An antibody Fv against a 3-hydroxyisobutyrate dehydrogenase-like protein

The surface covered by this antibody Fv is built from helices and adjoining loops, where charged and nonpolar side chains lie beside exposed backbone. It belongs to a 3-hydroxyisobutyrate dehydrogenase-like NAD-binding domain-containing protein from an Alphaproteobacteria bacterium. All structures and binding effects described here are computed estimates awaiting experimental confirmation.

Target sequence: MGNLQHVGPVGAGHAMKALNNYVSAAGLLASFQALATAKDAGISPETFIKVINSSTGRNNTTEVKLEKFVLPETFNSGFALQLMAKDVNIARELIETAGYTTPVTPALAACLDSAVSALGQEADHTALYSYVTDKPDAESLDK

Starting Fv: VH: QVQLLESGAVLARPGTSVKISCKASGFDVSDYAMHWVKQRPGQGLEWIGGNDPNLVLIMYDPKFQGRVTITADTSTSTVFMELSSLRSEDTAVYYCARENNENLEYWGQGTLVTVSS VL: DIQMTQSPSSLSASVGDRVTITCKASQDIHQFLSWYQQKPEKAPKSLIYYTNNLLDGVPSRFSGSGSGTDYTLTISSLQPEDFATYYCLQSVDFLRTFGGGTKVEIK

Modelled complex:
């Protein structure tokens, strides 16, 4: 299986790329929220990664991106968040046209679009972690 | 400091195979998509194939399907392209390139393959 | 396959001229388009990714624009080092497709 045009009819390669990035982005966002929450609960990132990757929650983010790009805080995977957000929006349109509407798809797309606005067009997609963990001034919000 | 160094020029006969190497330095070759591009003398650029870091699969342009194989050896930081059943129209410069942001940002120096009977 | 039609195939211009090169895709490529410069006997050099993002070290006289099927590369004031062949590449599909190239020659 080394040729994507064999996955289906004309245009199937475009759809497969967008749908793959939709699934990947969903895992990315969920994993970042889960890691941030685990840290607040006193679970080390190393323990989080070990447990998740031995469990049904494992995904590309937990197996590759956390250790390589997020924990070192390098955020240099070579794939910009802007490009991921565009693919997710393409996937959202494909899914909605096919009639598989859920609240998750538009929410994920909107989250990525907002993150691009906040982080800038050149931000790496793993820098989404900074967006997810960036909280408003807690003293300002308490009043 | 990213560098891609390709193997030397090749003179080949029709019907044989050629295997070109692309040695990477300054990055982990397993982290980035690597692509191969053909350019015939006096002509434009033609994408041959590559891998995508978001997919395990390697994709090839249909014109090369069945004749080209792209492989990697992460222990030596080297990517390979093998082209079989060589024809005169395979005479070209072959570039390896590293992708960044779906852009072929870094390029090897090119390998001239000459196919003559 | 997504076809990329690049025009013109060649042009002659003087230093200081504004140069515009176009690529037209056979279907919407959603701004997944990059631009490359190639000088004789040299490997291509990346200029722009995702329609309008200049790579570091690329002079600001280069700019990209477009959406849908129609994309342009503009050189606002041509310099002697800009005489080269320019290519576009679409990446909306896993199967990449280059435009046919535009040779920019000194008048």
């Amino acid at each position: 299986m080394g040729n994507l045009q064999h996955v289906g009819p004309v245009g199937a390669g475009h759809a497969m790329k967008a749908l793959n990035n939709y699934v990947s982005a969903a895992g990315l966002l969920a994993s970042f929220q889960a890691l941030a929450t685990a840290k607040d609960a006193g679970i080390s990132p190393e323990t989080f990664i070990k447990v998740i990757n031995s469990s049904t929650g494992r995904n590309n983010t937990t197996e590759v991106k956390l250790e390589k790009f997020v924990l070192p805080e390098t955020f240099n995977s070579g794939f910009a968040l802007q490009l991921m957000a565009k693919d997710v929006n393409i996937a959202r349109e494909l899914i909605e046209t096919a009639g598989y509407t859920t609240p998750v798809t538009p929410a994920l797309a909107a989250c990525l679009d907002s993150a691009v606005s906040a982080l800038g067009q050149e931000a790496d997609h793993t820098a989404l972690y900074s967006y997810v963990t960036d909280k408003p001034d807690a003293e300002s919000l308490d009043k | 400091q990213v560098q891609l160094l390709e193997s030397g020029a090749v003179l080949a006969r029709p019907g044989t195979s050629v295997k070109i190497s692309c040695k990477a330095s300054g990055f982990d070759v397993s982290d980035y998509a690597m692509h191969w591009v053909k350019q015939r003398p006096g002509q434009g650029l033609e994408w041959i194939g590559g891998n995508d870091p978001n997919l395990v699969l390697i994709m090839y342009d249909p014109k090369f399907q069945g004749r080209v194989t792209i492989t990697a050896d992460t222990s030596t930081s080297t990517v390979f392209m093998e082209l079989s059943s060589l024809r005169s129209e395979d005479t070209a410069v072959y570039y390896c390139a590293r992708e960044n942001n779906e852009n072929l940002e870094y390029w090897g120096q090119g390998t001239l393959v000459t196919v003559s009977s | 396959d997504i076809q990329m039609t690049q025009s013109p195939s060649s042009l002659s211009a003087s230093v200081g001229d504004r140069v515009t090169i176009t690529c037209k895709a056979s279907q919407d490529i959603h701004q997944f388009l990059s631009w490359y410069q190639q000088k004789p006997e040299k490997a291509p050099k990346s200029l722009i990714y995702y329609t309008n993002n200049l790579l570091d070290g690329v002079p600001s006289r280069f700019s990209g624009s477009g959406s849908g099927t129609d994309y342009t590369l503009t050189i606002s004031s041509l310099q002697p080092e800009d005489f080269a062949t320019y290519y576009c590449l679409q990446s909306v599909d896993f199967l990449r497709t280059f435009g046919g190239g535009t040779k920019v020659e000194i008048k």

Residues are numbered sequentially along each chain, without an antibody numbering scheme. Initially, the heavy-chain CDR3 loop meets target K17, G78 to A80, and L83, while the light chain covers the target helices bearing H14 and K86. Each variant is built on and compared with the working design, the best found up to that point.

Here heavy-chain N101V is examined. Predicted binding is greatly diminished by it. The asparagine makes a backbone-to-backbone hydrogen bond with target G78 and another bond to the backbone of target A80. With valine, no reliable binding pose emerges. Valine branches close to the backbone and has no polar side-chain group, so it probably cannot preserve this fit.

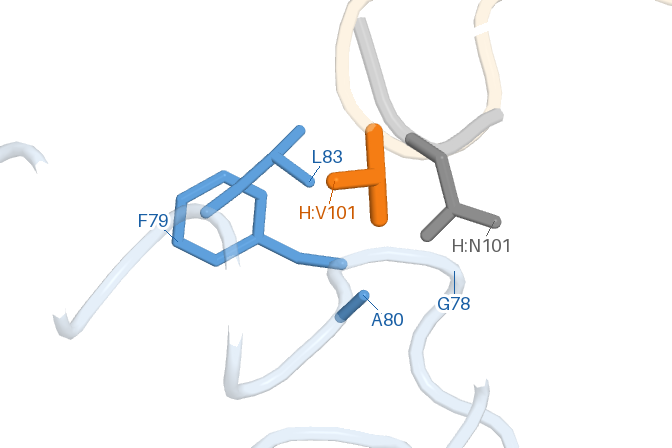
Heavy-chain N101V is overlaid on the earlier pose near target G78, F79 and A80, with the old side chain gray, the new one orange and target residues blue. Dashes in these pictures mark polar contacts in a single prediction; the text goes by what most predictions agree on, which may be fewer bonds.

The variant with heavy-chain N54G and L57M and light-chain Y50K is assessed next, and its predicted binding is far weaker than that of the working design. Heavy-chain N54 only grazes the target and L57 has no stable contact, whereas light-chain Y50 rests against target Q82, L83 and K86. A lysine there may be repelled by target K86, but the variant cannot be placed with confidence and the cause remains open.

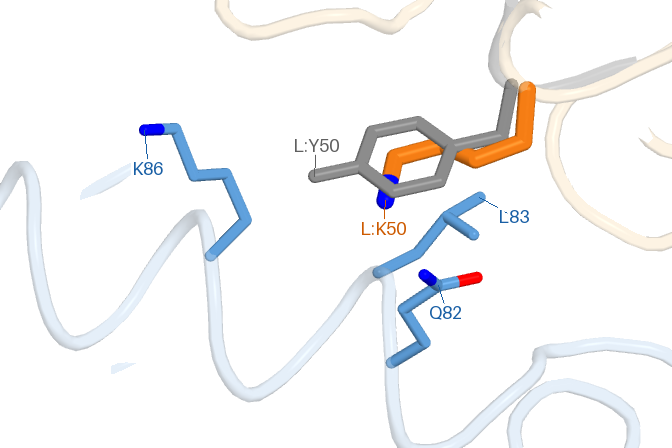
Light-chain Y50K is overlaid on the earlier pose beside target Q82, L83 and K86.

Heavy-chain N101V and E102W with light-chain V92E give a large predicted regression. Beforehand, heavy-chain E102 forms a salt bridge with target K17 and lies against target F79 and L83, and light-chain V92 touches target H14. The variant has no dependable pose. Since the valine mutation is damaging alone, little can be concluded about its companions.

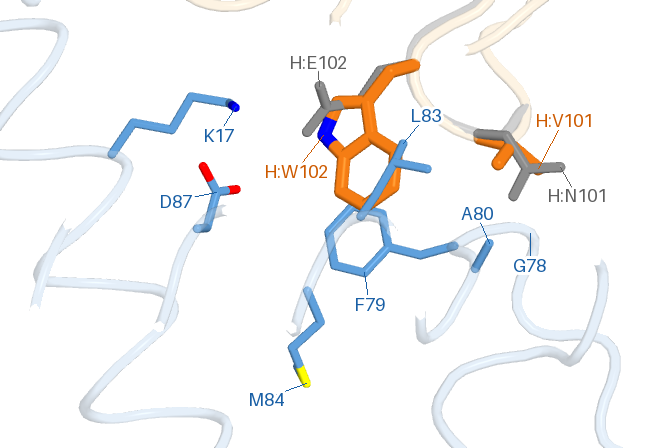
Heavy-chain E102W and N101V are overlaid on the earlier pose near target K17, G78, F79, A80 and L83.

Here heavy-chain S30P is examined with light-chain F32Y and S91P. Modelled binding is diminished. Light-chain Y32 gains a hydrogen bond to target D87 but gives up the phenylalanine's packing against target L83, K86 and D87. Light-chain P91 loses a backbone hydrogen bond to target K17, and heavy-chain P30 loses a glancing contact with target K68. Proline restricts backbone geometry and may distort these loops, although no single mutation is isolated.

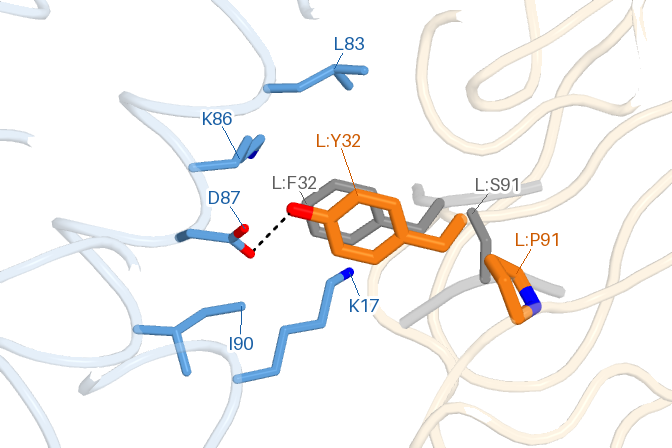
Light-chain F32Y and S91P are shown with target K17, L83, K86 and D87.

For the light-chain Y50A variant, predicted binding is stronger than that of the working design, and the mutation is kept. Alanine only brushes target Q82 and L83, where the tyrosine packs against both and against target K86. Light-chain Q31 now hydrogen-bonds to that lysine, while heavy-chain N100 loses its contact with target G78. The ring may have been crowding the helix, so that removing it lets a polar neighbour reach a partner.

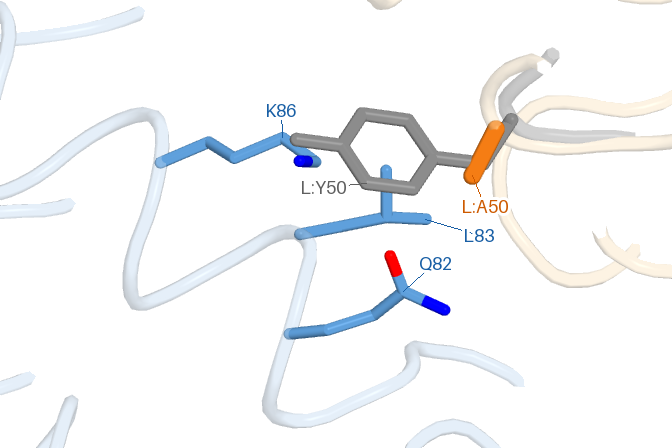
Light-chain Y50A is shown with target Q82, L83 and K86.

Light-chain N53I, D93K and F94D together give a large computed regression, with no trustworthy pose. In the working design, light-chain N53 hydrogen-bonds to target Q82, light-chain D93 lies against target G13 and H14, and light-chain F94 against target M16 and K17. Removing a polar partner, reversing a charge and replacing a ring with a carboxylate could each contribute.

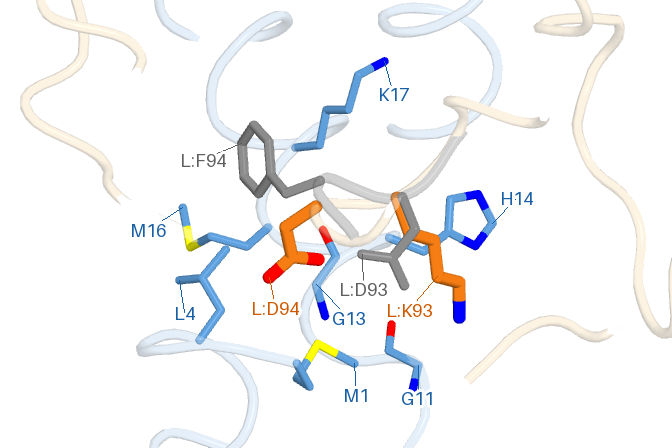
Light-chain F94D and D93K are overlaid on the earlier pose near target G13, H14, M16 and K17.

Here heavy-chain E102Y is examined with light-chain F32Y and N53T. Predicted binding is enhanced, and all three mutations are carried forward. The glutamate pairs with target K17 but also sits close to the like charge of target D87. Heavy-chain Y102 instead packs against target K17, F79, L83 and D87 and hydrogen-bonds to target N21 and D87. A neutral ring with a polar tip plausibly suits this patch of mixed charge better than an acid does.

Light-chain Y32 also bonds to target D87, this time while packing against target L83, K86 and I90, and light-chain T53 retains the bond to target Q82. The credit cannot be divided. Light-chain F32Y has now appeared in both a losing and a winning variant, which shows how little a combined outcome says about one member.

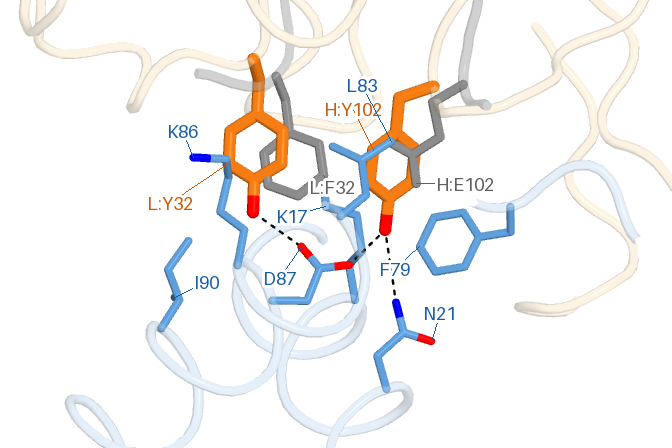
Heavy-chain E102Y and light-chain F32Y are shown with target K17, N21, F79, L83 and D87.

The variant carrying heavy-chain V56A, I58L and N103S is predicted to bind more strongly, and it becomes the working design. The local contacts do not explain why: heavy-chain A56 loses a contact with target N3, heavy-chain L58 only skims target N3 and L4, and heavy-chain position 103 has no stable contact before or after. Elsewhere, heavy-chain D28 gains a salt bridge with target K68 and light-chain Y49 settles against target A80, suggesting an indirect adjustment of the fit.

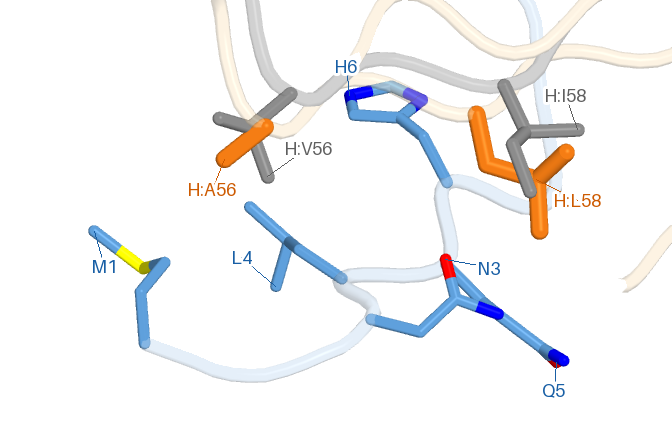
Heavy-chain I58L and V56A are shown with target N3 and L4.

Heavy-chain D31H and L55E with light-chain L54V amount to a large predicted regression. Heavy-chain H31 lies against target K68 and F69 but lacks the aspartate's salt bridge to that lysine. The pose shifts, and the bridge from heavy-chain D28 disappears too. Heavy-chain E55 exchanges packing against target N20 for a salt bridge with target K65, and light-chain V54 loses a faint contact with target E122. The new ion pair apparently does not repay what is lost.

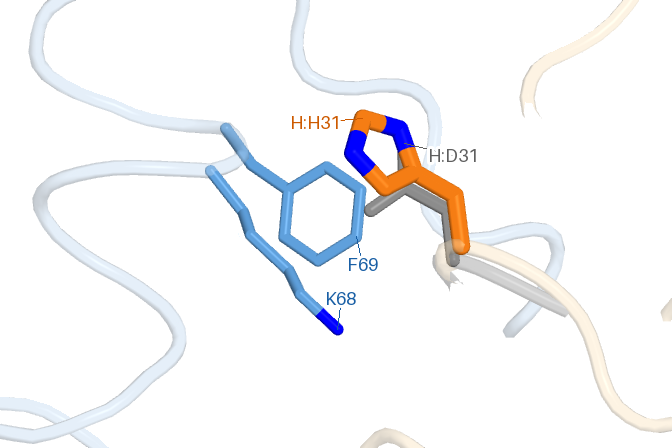
Heavy-chain D31H is shown with target K68 and F69, with the old binder overlaid on the new pose.

Here light-chain F94V is examined. Computed binding is essentially unaffected, and the phenylalanine stays. By this stage the ring has no persistent target contact. Valine reaches target G13, while light-chain D93 loses its contacts with target G13 and H14, so gains and losses may roughly cancel.

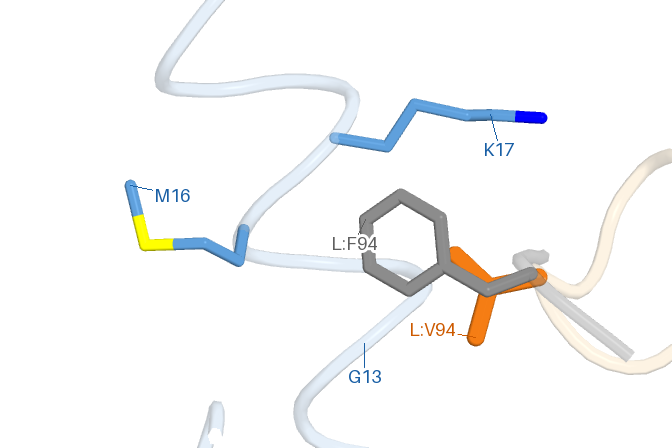
Light-chain F94V is shown with target G13, M16 and K17.

For the variant with heavy-chain Y32M, N101D and Y102L, expected binding is far weaker than that of the working design. Heavy-chain D101 preserves the hydrogen bonds to target G78 and A80. Heavy-chain M32, however, loses the bond to the backbone of target S77, and heavy-chain L102 keeps only its packing against target F79 and L83. The missing tyrosines are a likely cause, though the added charge may also cost something.

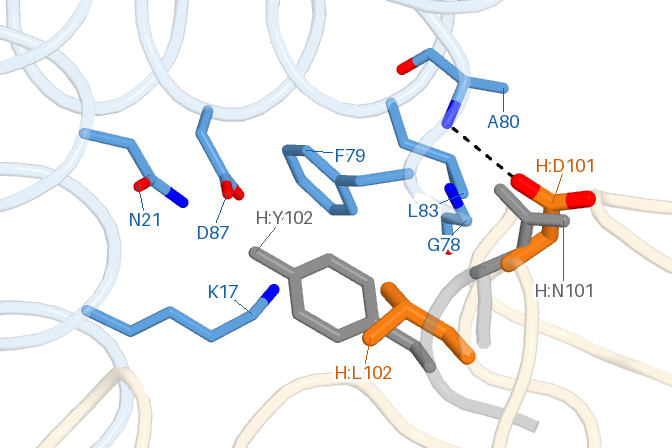
Heavy-chain Y102L and N101D are shown with target N21, G78, F79, A80, L83 and D87.

Heavy-chain L58F with light-chain Y32S and N52Q gives a large modelled regression. Light-chain S32 loses the tyrosine's packing along the helix and its bond to target D87. Serine has a hydroxyl too, but presumably lacks the reach to use it. Light-chain Q52 reduces a hydrogen bond with target Q121 to a passing touch, and heavy-chain F58 loses an already marginal contact.

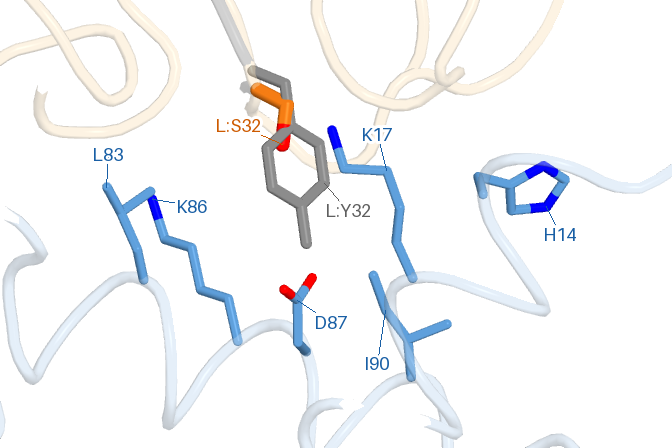
Light-chain Y32S is shown with target L83, K86, D87 and I90.

Here heavy-chain Y32G and Y102I are examined with light-chain A50I. Predicted binding is sharply diminished. Heavy-chain G32 no longer holds target S77, and heavy-chain I102 touches only target L83, without the tyrosine's hydrogen bonds. Light-chain I50 restores packing against target Q82 and K86, but whether that helps or harms is hidden by the other mutations.

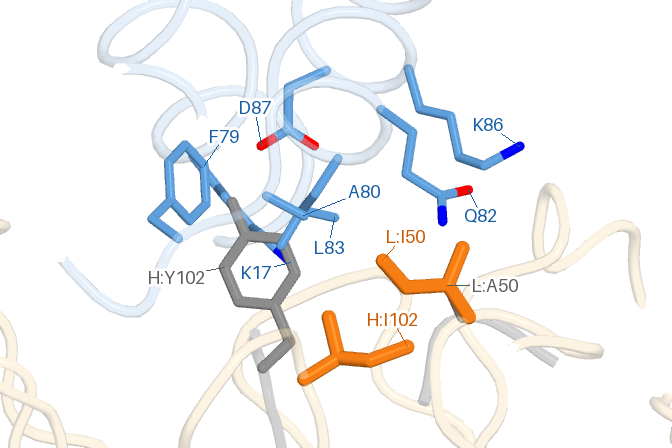
Heavy-chain Y102I and light-chain A50I are shown with target K17, Q82, L83, K86 and D87.

When heavy-chain Y32G and Y102I are assessed with light-chain Y49I, computed binding is far weaker than that of the working design. The same heavy-chain contacts vanish, light-chain I49 loses the ring's contacts with target A80 and L83, and the pose shifts. The recurring losses implicate the two heavy-chain tyrosines, but these are always replaced together, so their shares are unknown.

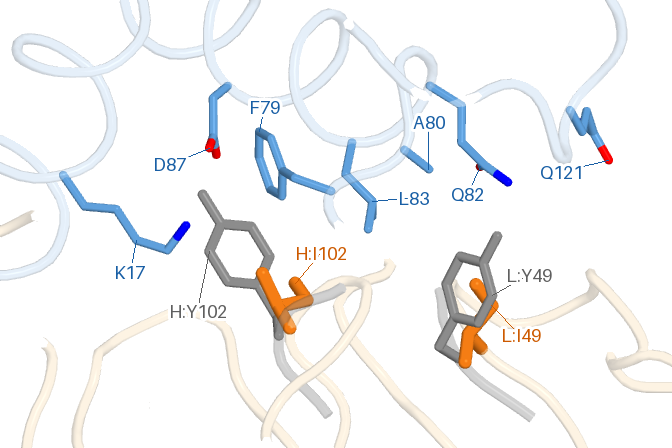
Heavy-chain Y102I and light-chain Y49I are shown with target F79, A80, L83 and D87.

The best design overall carries heavy-chain V56A, I58L, E102Y and N103S with light-chain F32Y, Y50A and N53T. Its interface is modelled with confidence, and its predicted binding is far better than that of the starting Fv.

Final Fv: VH: QVQLLESGAVLARPGTSVKISCKASGFDVSDYAMHWVKQRPGQGLEWIGGNDPNLALLMYDPKFQGRVTITADTSTSTVFMELSSLRSEDTAVYYCARENNYSLEYWGQGTLVTVSS VL: DIQMTQSPSSLSASVGDRVTITCKASQDIHQYLSWYQQKPEKAPKSLIYATNTLLDGVPSRFSGSGSGTDYTLTISSLQPEDFATYYCLQSVDFLRTFGGGTKVEIK

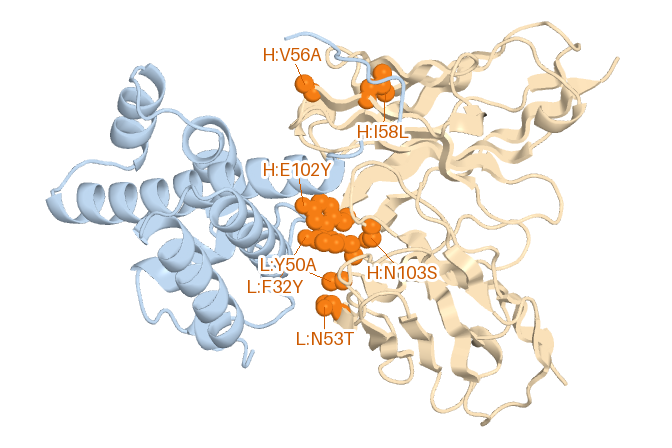
The final complex is shown with the target pale blue, the binder pale orange and side chains that differ from the start as orange spheres.

Against this target, the predictions favor aromatic side chains with polar tips around target L83 and D87. Tyrosines at heavy-chain 102 and light-chain 32 cover the leucine and hydrogen-bond to the aspartate. Nearby, a small alanine is preferred to tyrosine at light-chain 50. The target loop from S77 to A80 is met by hydrogen bonds from heavy-chain Y32 and N101 and by the ring of light-chain Y49. At the edges, the favored design offers the acids of heavy-chain D28 and D31 to target K68, and short polar side chains at light-chain 52 and 53 to target Q121 and Q82.

The predictions argue directly against valine at heavy-chain 101. Less certainly, because the mutations come in groups, they argue against replacing the interface tyrosines of the final design with small or aliphatic residues, putting proline at light-chain 91, or removing the negative charge that faces target K68.